Interviewer: A phenylalanine on a target strand lies against the binder's first helix, in a site rich in arginines. The target is NADPH-dependent 7-cyano-7-deazaguanine reductase: MKGQAGEILEAFENPRPGRRYTIEFTCREFTSLCPLTGQPDFATIVIRYVPSGKCVELKSLKHYFRSFRDTGAFFEEVTNRILDDLVTVCAPLEMAVIGRFNVRGGIEHEITAKYDCERDT

The starting design is an 81-residue minibinder: GLSDLSKDEIAVLLKLLKYYDEDEDIPLVVTIENLETGYSYEFDYFNIDEVFKEVVEEYGEEFKEEIEEVIENHPELRKYY

Modelled complex:
């Protein structure tokens, strides 16, 4: 269920909400299911964001990524869903999610989804 | 090193360490970047003990409360404090 994965995510209050800094997460062992074949797809997911009032809580982020092992979704859908779920939980000033999905048939897929609070809200 | 991060970023680093779950099977690499200098600091599952030790050595008195919060969640880290 789509909303169930986003419910795993938690946030903590940014201890320095008036300062501009970035936090980046890299998950090299991300796995989701191909919706056409049911086979696992492997990816590196990179998240880079400038927090506002909240920061993403790391334990919940690990559980969130793990939950995709049972999720059938196309690469673009996975990348955009991760962005949407993270934006919902922490309302950042800026965020980018980059999905680098493993090659099938010699084709590498890189999907980038971006959010900017001044442009997108 | 840690000296390249501002005190504000050290406070953020300590909150990230507090919530880092070493028992999970998905290793996350976490980077904090100071936007004024461009210097960054990176940690993951394999170096979290050393990162915590460095913070205690450099900022142990200044960030005593934040360090204790990390230890509350990770009692094994008290040996470095």

Designer: All structures and binding effects here are computed estimates, untested by experiment.

Interviewer: The binder's Tyr19 touches target Phe12 and Glu57 and shares a backbone hydrogen bond with Lys59, while Glu36 grazes target Arg19. Does leucine in place of Tyr19, with asparagine in place of Glu36, gain affinity?

Designer: No, predicted affinity falls sharply. Leucine keeps only Phe12, and asparagine has no stable partner. The lost tyrosine contacts may be responsible, though paired mutations blur the cause.

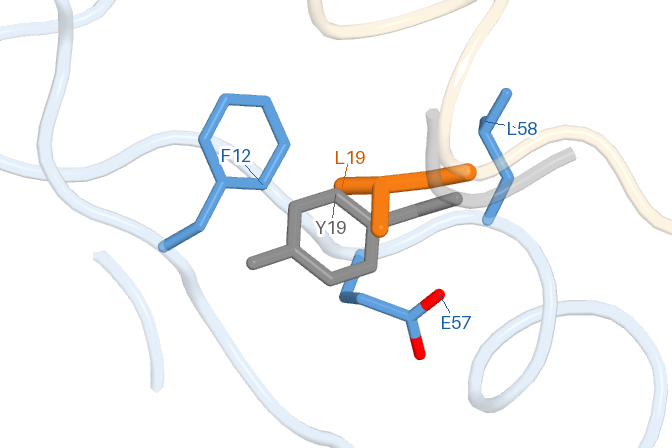
Leucine (orange) in place of Tyr19 (gray), with target Phe12, Glu57 and Leu58 (blue). In every panel, a dashed line is a polar contact in that particular model; a bond that most other predictions lack is treated as absent in the text.

Interviewer: Leu28 nestles against target Cys27, Leu61, Lys62 and Phe65, and Ile32 brushes target Tyr21 and Thr22. Would glutamine in place of Leu28 and methionine in place of Ile32 change binding?

Designer: Yes, it is predicted to be far weaker. Methionine rests on Tyr21, but glutamine retains only Lys62. A polar amide probably suits this hydrophobic patch poorly.

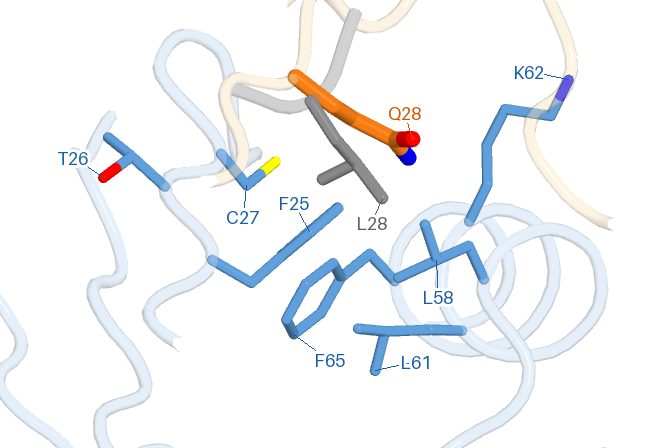
Glutamine in place of Leu28, with target Cys27, Leu61, Lys62 and Phe65.

Interviewer: Leu16 contacts target Phe12, Ile23 and Leu58. Would tryptophan in place of Leu16, with aspartate in place of Glu36 near target Arg19, be a step backward?

Designer: Yes, modelled binding worsens greatly. Tryptophan adds target Phe25 and a hydrogen bond to Val56's backbone, and aspartate forms a salt bridge with Arg19. However, binder Tyr19 loses its backbone bond and Tyr20 leaves target Leu58, suggesting that the bulky ring displaces its neighbors.

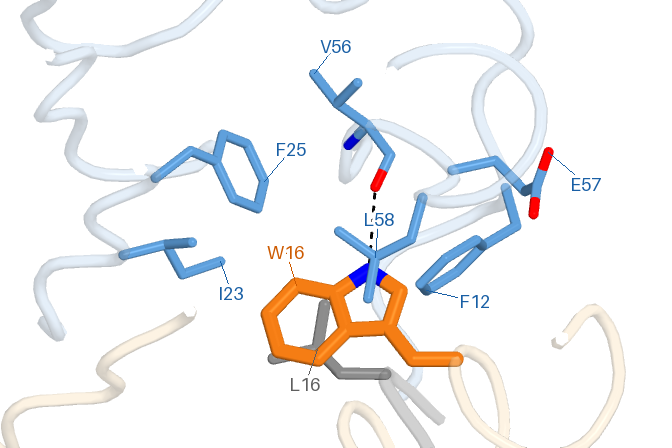
Tryptophan in place of Leu16, with target Phe12, Ile23, Phe25, Val56 and Leu58.

Interviewer: Ala11 touches target Arg16, which Phe63 scarcely reaches. Would a variant with proline in place of Ala11 and glutamine in place of Phe63 beat the starting design?

Designer: Most likely, yes, and this prediction makes it the current lead. Proline meets target Pro15, while glutamine makes no lasting contact. Binder Glu9 gains a salt bridge to target Arg19, and Val12 reaches target Arg16. The first helix may sit better, though neither mutation can take sole credit.

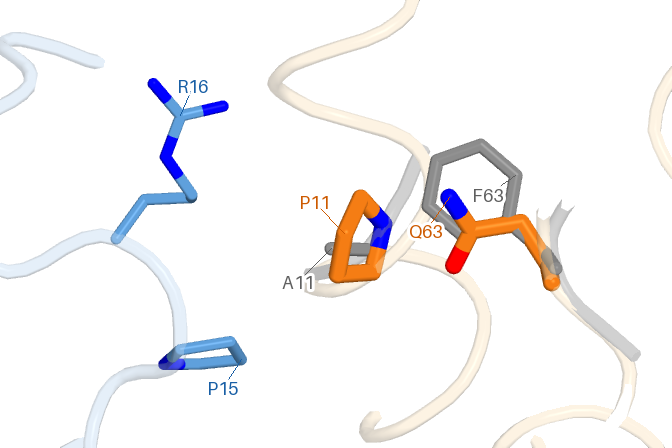
Proline in place of Ala11 and glutamine in place of Phe63, with target Pro15 and Arg16.

Interviewer: Lys15 lies against target Phe12 and Pro15. Glu33 pairs with target Thr22 through the backbone and with Arg48 by charge. Do aspartate in place of Lys15 and serine in place of Glu33 improve or spoil binding?

Designer: They are expected to spoil it. Aspartate loses Pro15, and serine keeps the backbone bond without the salt bridge. Both replacements may be too short.

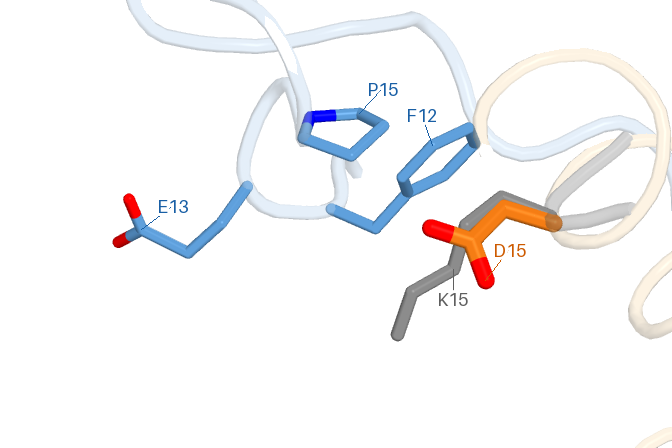
Aspartate in place of Lys15, with target Phe12, Glu13 and Pro15.

Interviewer: Val30 contacts target Phe25 and Leu58. Which way does affinity shift with arginine in place of Val30 and leucine in place of that same Lys15?

Designer: Steeply downward, by prediction. The binder cannot be placed reliably, so its contacts are unknown. Forcing a long, charged side chain against hydrophobic residues is a plausible cause.

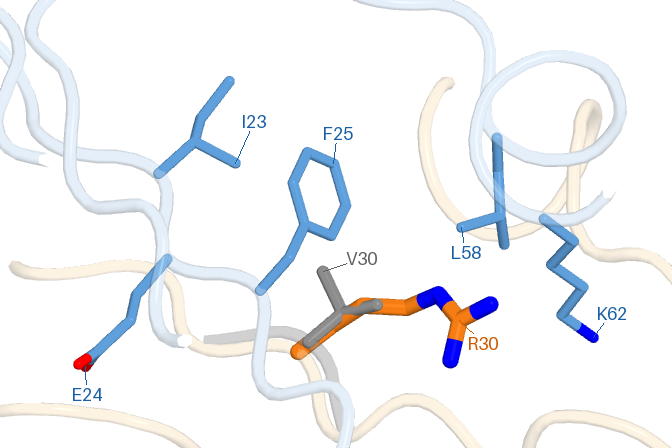
Arginine in place of Val30, with target Ile23, Phe25 and Leu58.

Interviewer: Asp21 touches target Lys59 and Lys62, and Leu35 touches target Arg20, Tyr21 and Thr22. Do threonine in place of Asp21 and glutamate in place of Leu35 raise affinity?

Designer: No, predicted affinity is about unchanged, so the current lead stays. Threonine keeps Lys59 and a backbone hydrogen bond to Lys62. Glutamate keeps Arg20 and Tyr21 and hydrogen-bonds to Thr22. Small gains and losses may cancel.

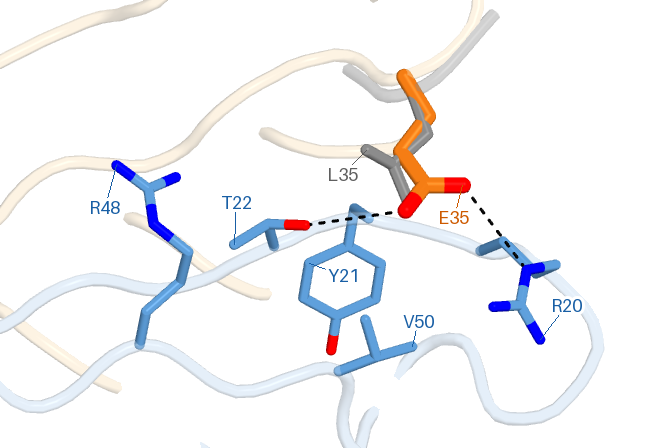
Glutamate in place of Leu35, with target Arg20, Tyr21 and Thr22.

Interviewer: Thr31 pairs with target Glu24's backbone, and Tyr19 still holds target Phe12, Glu57 and Lys59. Would isoleucine in place of Thr31 and leucine in place of Tyr19 alter binding?

Designer: Yes, modelled binding is much weaker. Isoleucine keeps the backbone bond and adds packing against Glu24, but leucine again loses Glu57 and Lys59. That repeated loss casts suspicion on removing the tyrosine.

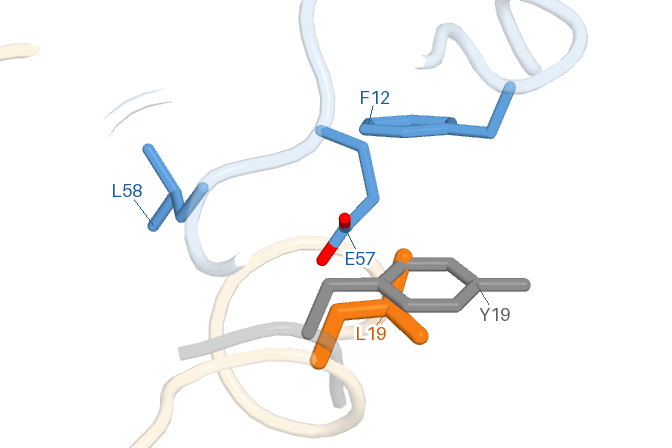
Leucine in place of Tyr19, with target Phe12, Glu57 and Leu58.

Interviewer: Val30 sits against target Phe25 and Leu58, and Ile32 skims target Tyr21 and Thr22. Would tyrosine in place of Val30 and proline in place of Ile32 be a setback?

Designer: Yes, a large predicted one, with no dependable bound structure. Tyrosine may overcrowd the site, and proline, lacking a backbone amide hydrogen, may disrupt the binder's strand.

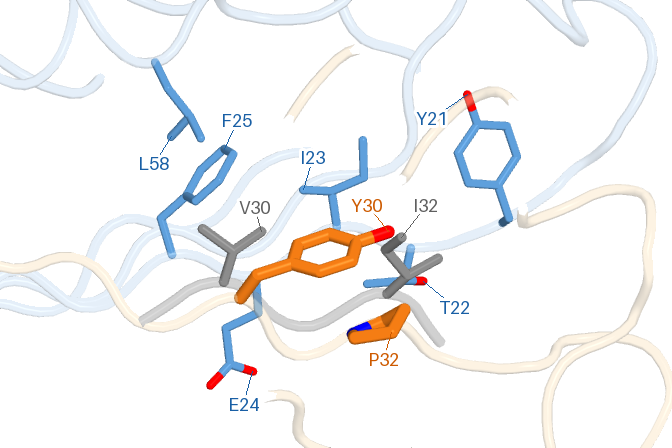
Tyrosine in place of Val30 and proline in place of Ile32, with target Tyr21, Thr22, Phe25 and Leu58.

Interviewer: Take isoleucine in place of Thr31, opposite target Glu24, and proline in place of Leu35, against target Arg20, Tyr21 and Thr22. Would that variant beat the current lead?

Designer: It is predicted to, and both mutations carry forward. Isoleucine again lies against Glu24, while proline touches target Arg19, Arg20 and Tyr21. The added packing, a stiffer loop after the strand, or both could help.

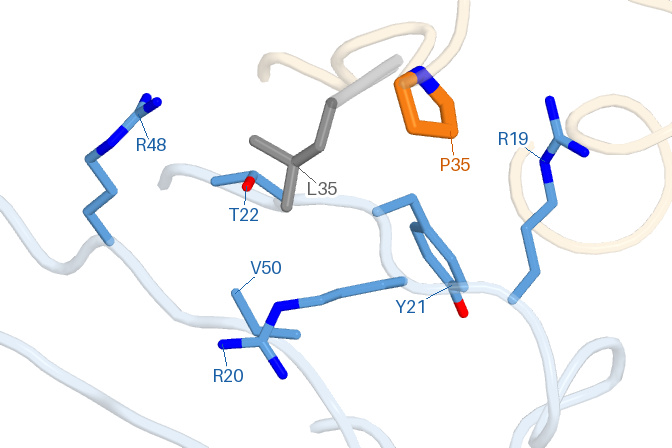
Proline in place of Leu35, with target Arg19, Arg20, Tyr21 and Thr22.

Interviewer: Leu16 now touches target Phe12 and Leu58, and Pro35 has the contacts you just described. Do phenylalanine in place of Leu16 and glutamate in place of Pro35 help or harm binding?

Designer: They harm predicted binding badly. Phenylalanine adds target Ile23 and Phe25, and glutamate trades Arg19 for a hydrogen bond to target Thr22. As with tryptophan, binder Tyr19 loses its backbone bond, again suggesting crowding.

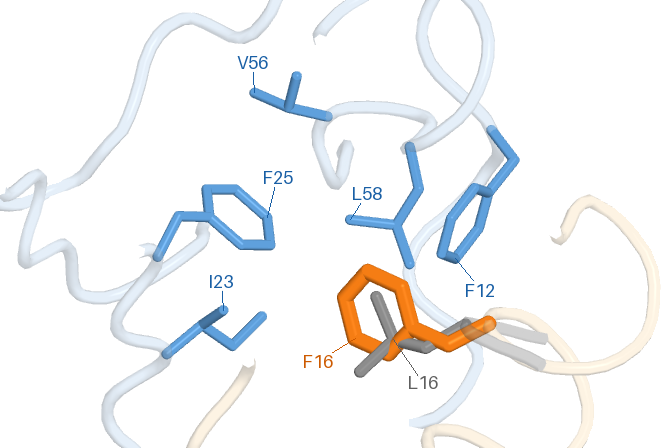
Phenylalanine in place of Leu16, with target Phe12, Ile23, Phe25 and Leu58.

Interviewer: Val12 contacts target Pro15, Arg16 and Tyr21, and Glu36 now forms a salt bridge with target Arg19. Where does affinity go with alanine in place of Val12 and methionine in place of Glu36?

Designer: Far downward in the prediction. Alanine retains only Tyr21, and methionine finds no steady partner. Lost packing and lost charge pairing may both contribute.

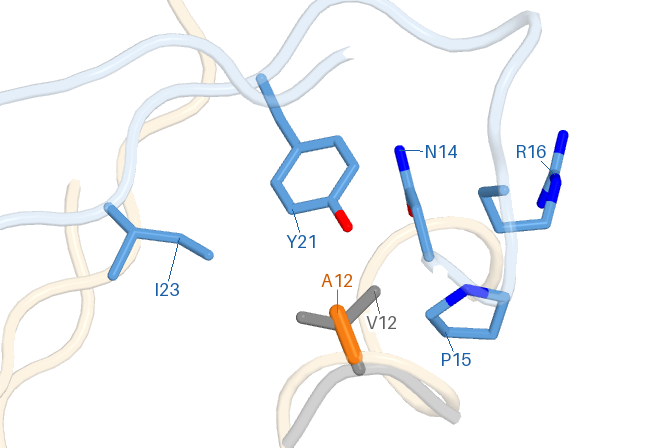
Alanine in place of Val12, with target Pro15, Arg16 and Tyr21.

Interviewer: Tyr20 leans on target Leu58, and Pro35 on target Arg19, Arg20 and Tyr21. Is there an affinity gain from valine in place of Tyr20 and glutamine in place of Pro35?

Designer: No, computed affinity drops greatly. Valine hardly reaches Leu58, and glutamine exchanges Arg19 for a hydrogen bond to target Thr22. That bond apparently cannot offset reduced packing and perhaps a looser loop.

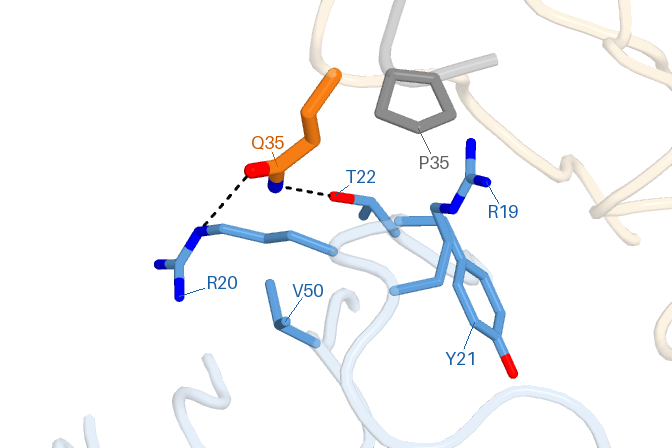
Glutamine in place of Pro35, with target Arg19, Arg20, Tyr21 and Thr22.

Interviewer: Consider phenylalanine in place of Tyr19, which engages target Phe12, Glu57 and Lys59, and alanine in place of Glu36, the partner of target Arg19. Would binding differ?

Designer: Yes, it is expected to be weaker. Phenylalanine preserves the tyrosine's contacts, but alanine loses Arg19, and binder Asp23 loses its salt bridge to target Arg66. The missing charge pairs seem likelier causes than the missing hydroxyl.

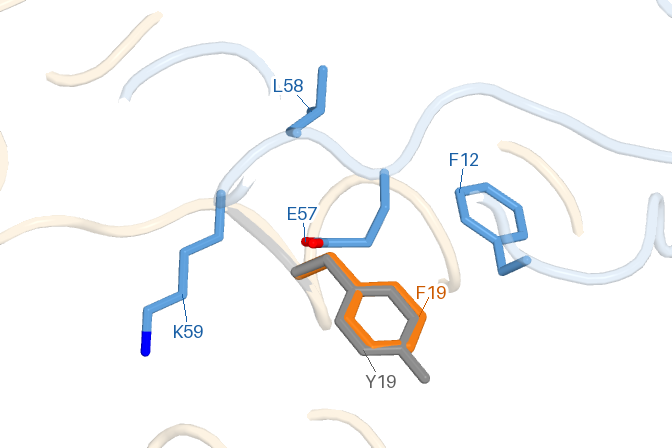
Phenylalanine in place of Tyr19, with target Phe12, Glu57 and Lys59.

Interviewer: Glu24 only grazes target Lys62, as Asn34 does target Arg19. Would proline in place of Glu24 and aspartate in place of Asn34 set the binder back?

Designer: No, they are a predicted step forward, and both join the current lead. Aspartate forms a salt bridge with Arg19, while proline remains peripheral. The charge pair is a plausible reason, although proline could also steady its loop.

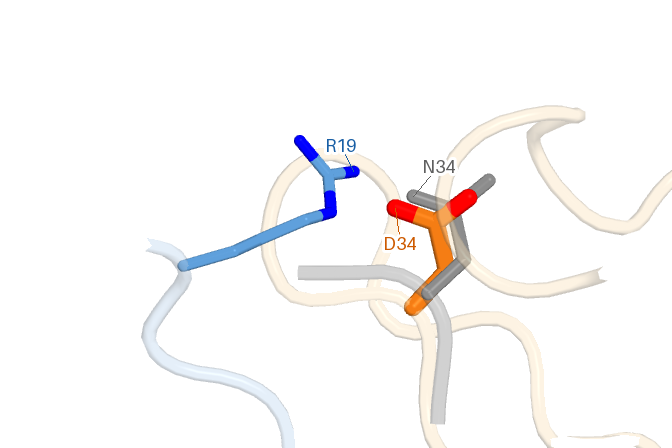
Aspartate in place of Asn34, with target Arg19.

Interviewer: Pro27 touches target Glu29, and Glu33 still holds target Thr22 and Arg48. Would a variant with alanine in place of Pro27 and tryptophan in place of Glu33 outdo the current lead?

Designer: Probably not; it is predicted to fall far short. Alanine makes only glancing contacts, and tryptophan rests on Thr22, keeping the backbone bond but losing Arg48. Binder Asp25 also loses bonds to target Lys62 and Arg69, so its loop may shift.

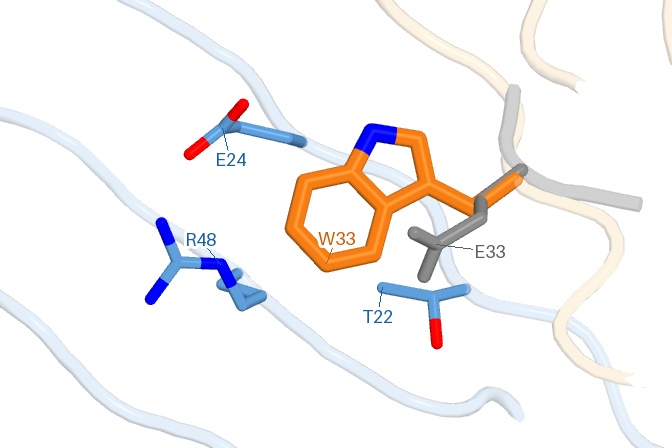
Tryptophan in place of Glu33, with target Thr22, Glu24 and Arg48.

Interviewer: Val12 meets target Pro15, Arg16 and Tyr21, while Pro24 brushes target Lys62. Do isoleucine in place of Val12 and tyrosine in place of Pro24 tend to improve or spoil binding?

Designer: They tend to spoil it in the model. Both keep the same partners, so direct contacts do not explain it. Binder Asp21 and Asp25 lose bonds to Lys62, perhaps because the loop rearranges without proline.

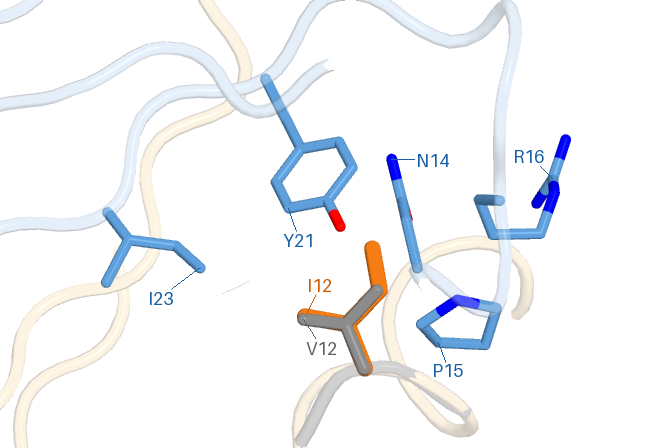
Isoleucine in place of Val12, with target Pro15, Arg16 and Tyr21.

Interviewer: Which design is best overall?

Designer: The one carrying Pro11, Pro24, Ile31, Asp34, Pro35 and Gln63. Its interface is confidently modelled, and it is predicted to bind far better than the start: GLSDLSKDEIPVLLKLLKYYDEDPDIPLVVIIEDPETGYSYEFDYFNIDEVFKEVVEEYGEEQKEEIEEVIENHPELRKYY

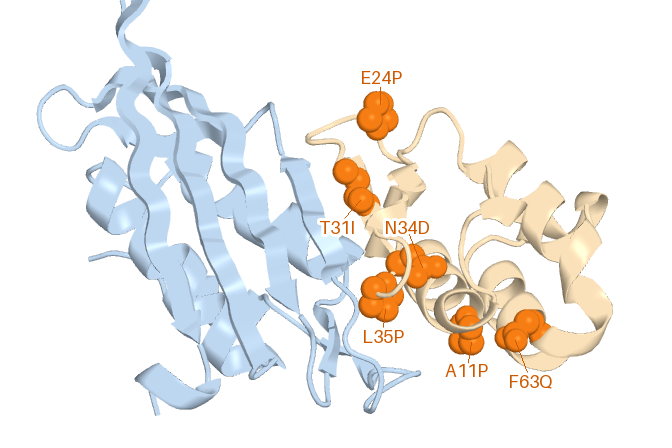
The final complex, with the target pale blue, the binder pale orange and the changed side chains as orange spheres.

Interviewer: What does this target want from a binder?

Designer: Because the mutations come in pairs, individual preferences are inferences. The predictions favor a binder strand whose positions 29, 31 and 33 pair through the backbone with target Thr26, Glu24 and Thr22. Beside it, they favor moderately sized hydrophobic side chains at binder positions 12, 16, 28 and 30, aromatic rings at 19 and 20, and a long side chain such as lysine at 15.

Around that core, they favor acids facing the target's arginines: binder Asp8, Glu9, Asp34 and Glu36 around Arg19, binder Glu33 at Arg48, and binder Asp25 at Arg66 and Arg69. Proline appears to suit binder positions 11, 24 and 35.

The predictions disfavor variants that put large rings at 16 or 30, polar or charged groups at 28 or 30, or proline within the strand, and those that shrink 12, 19 or 20 or remove the acids at 33 and 36. Extra contacts at one position seem to be a poor trade when they cost a neighbor its backbone hydrogen bond.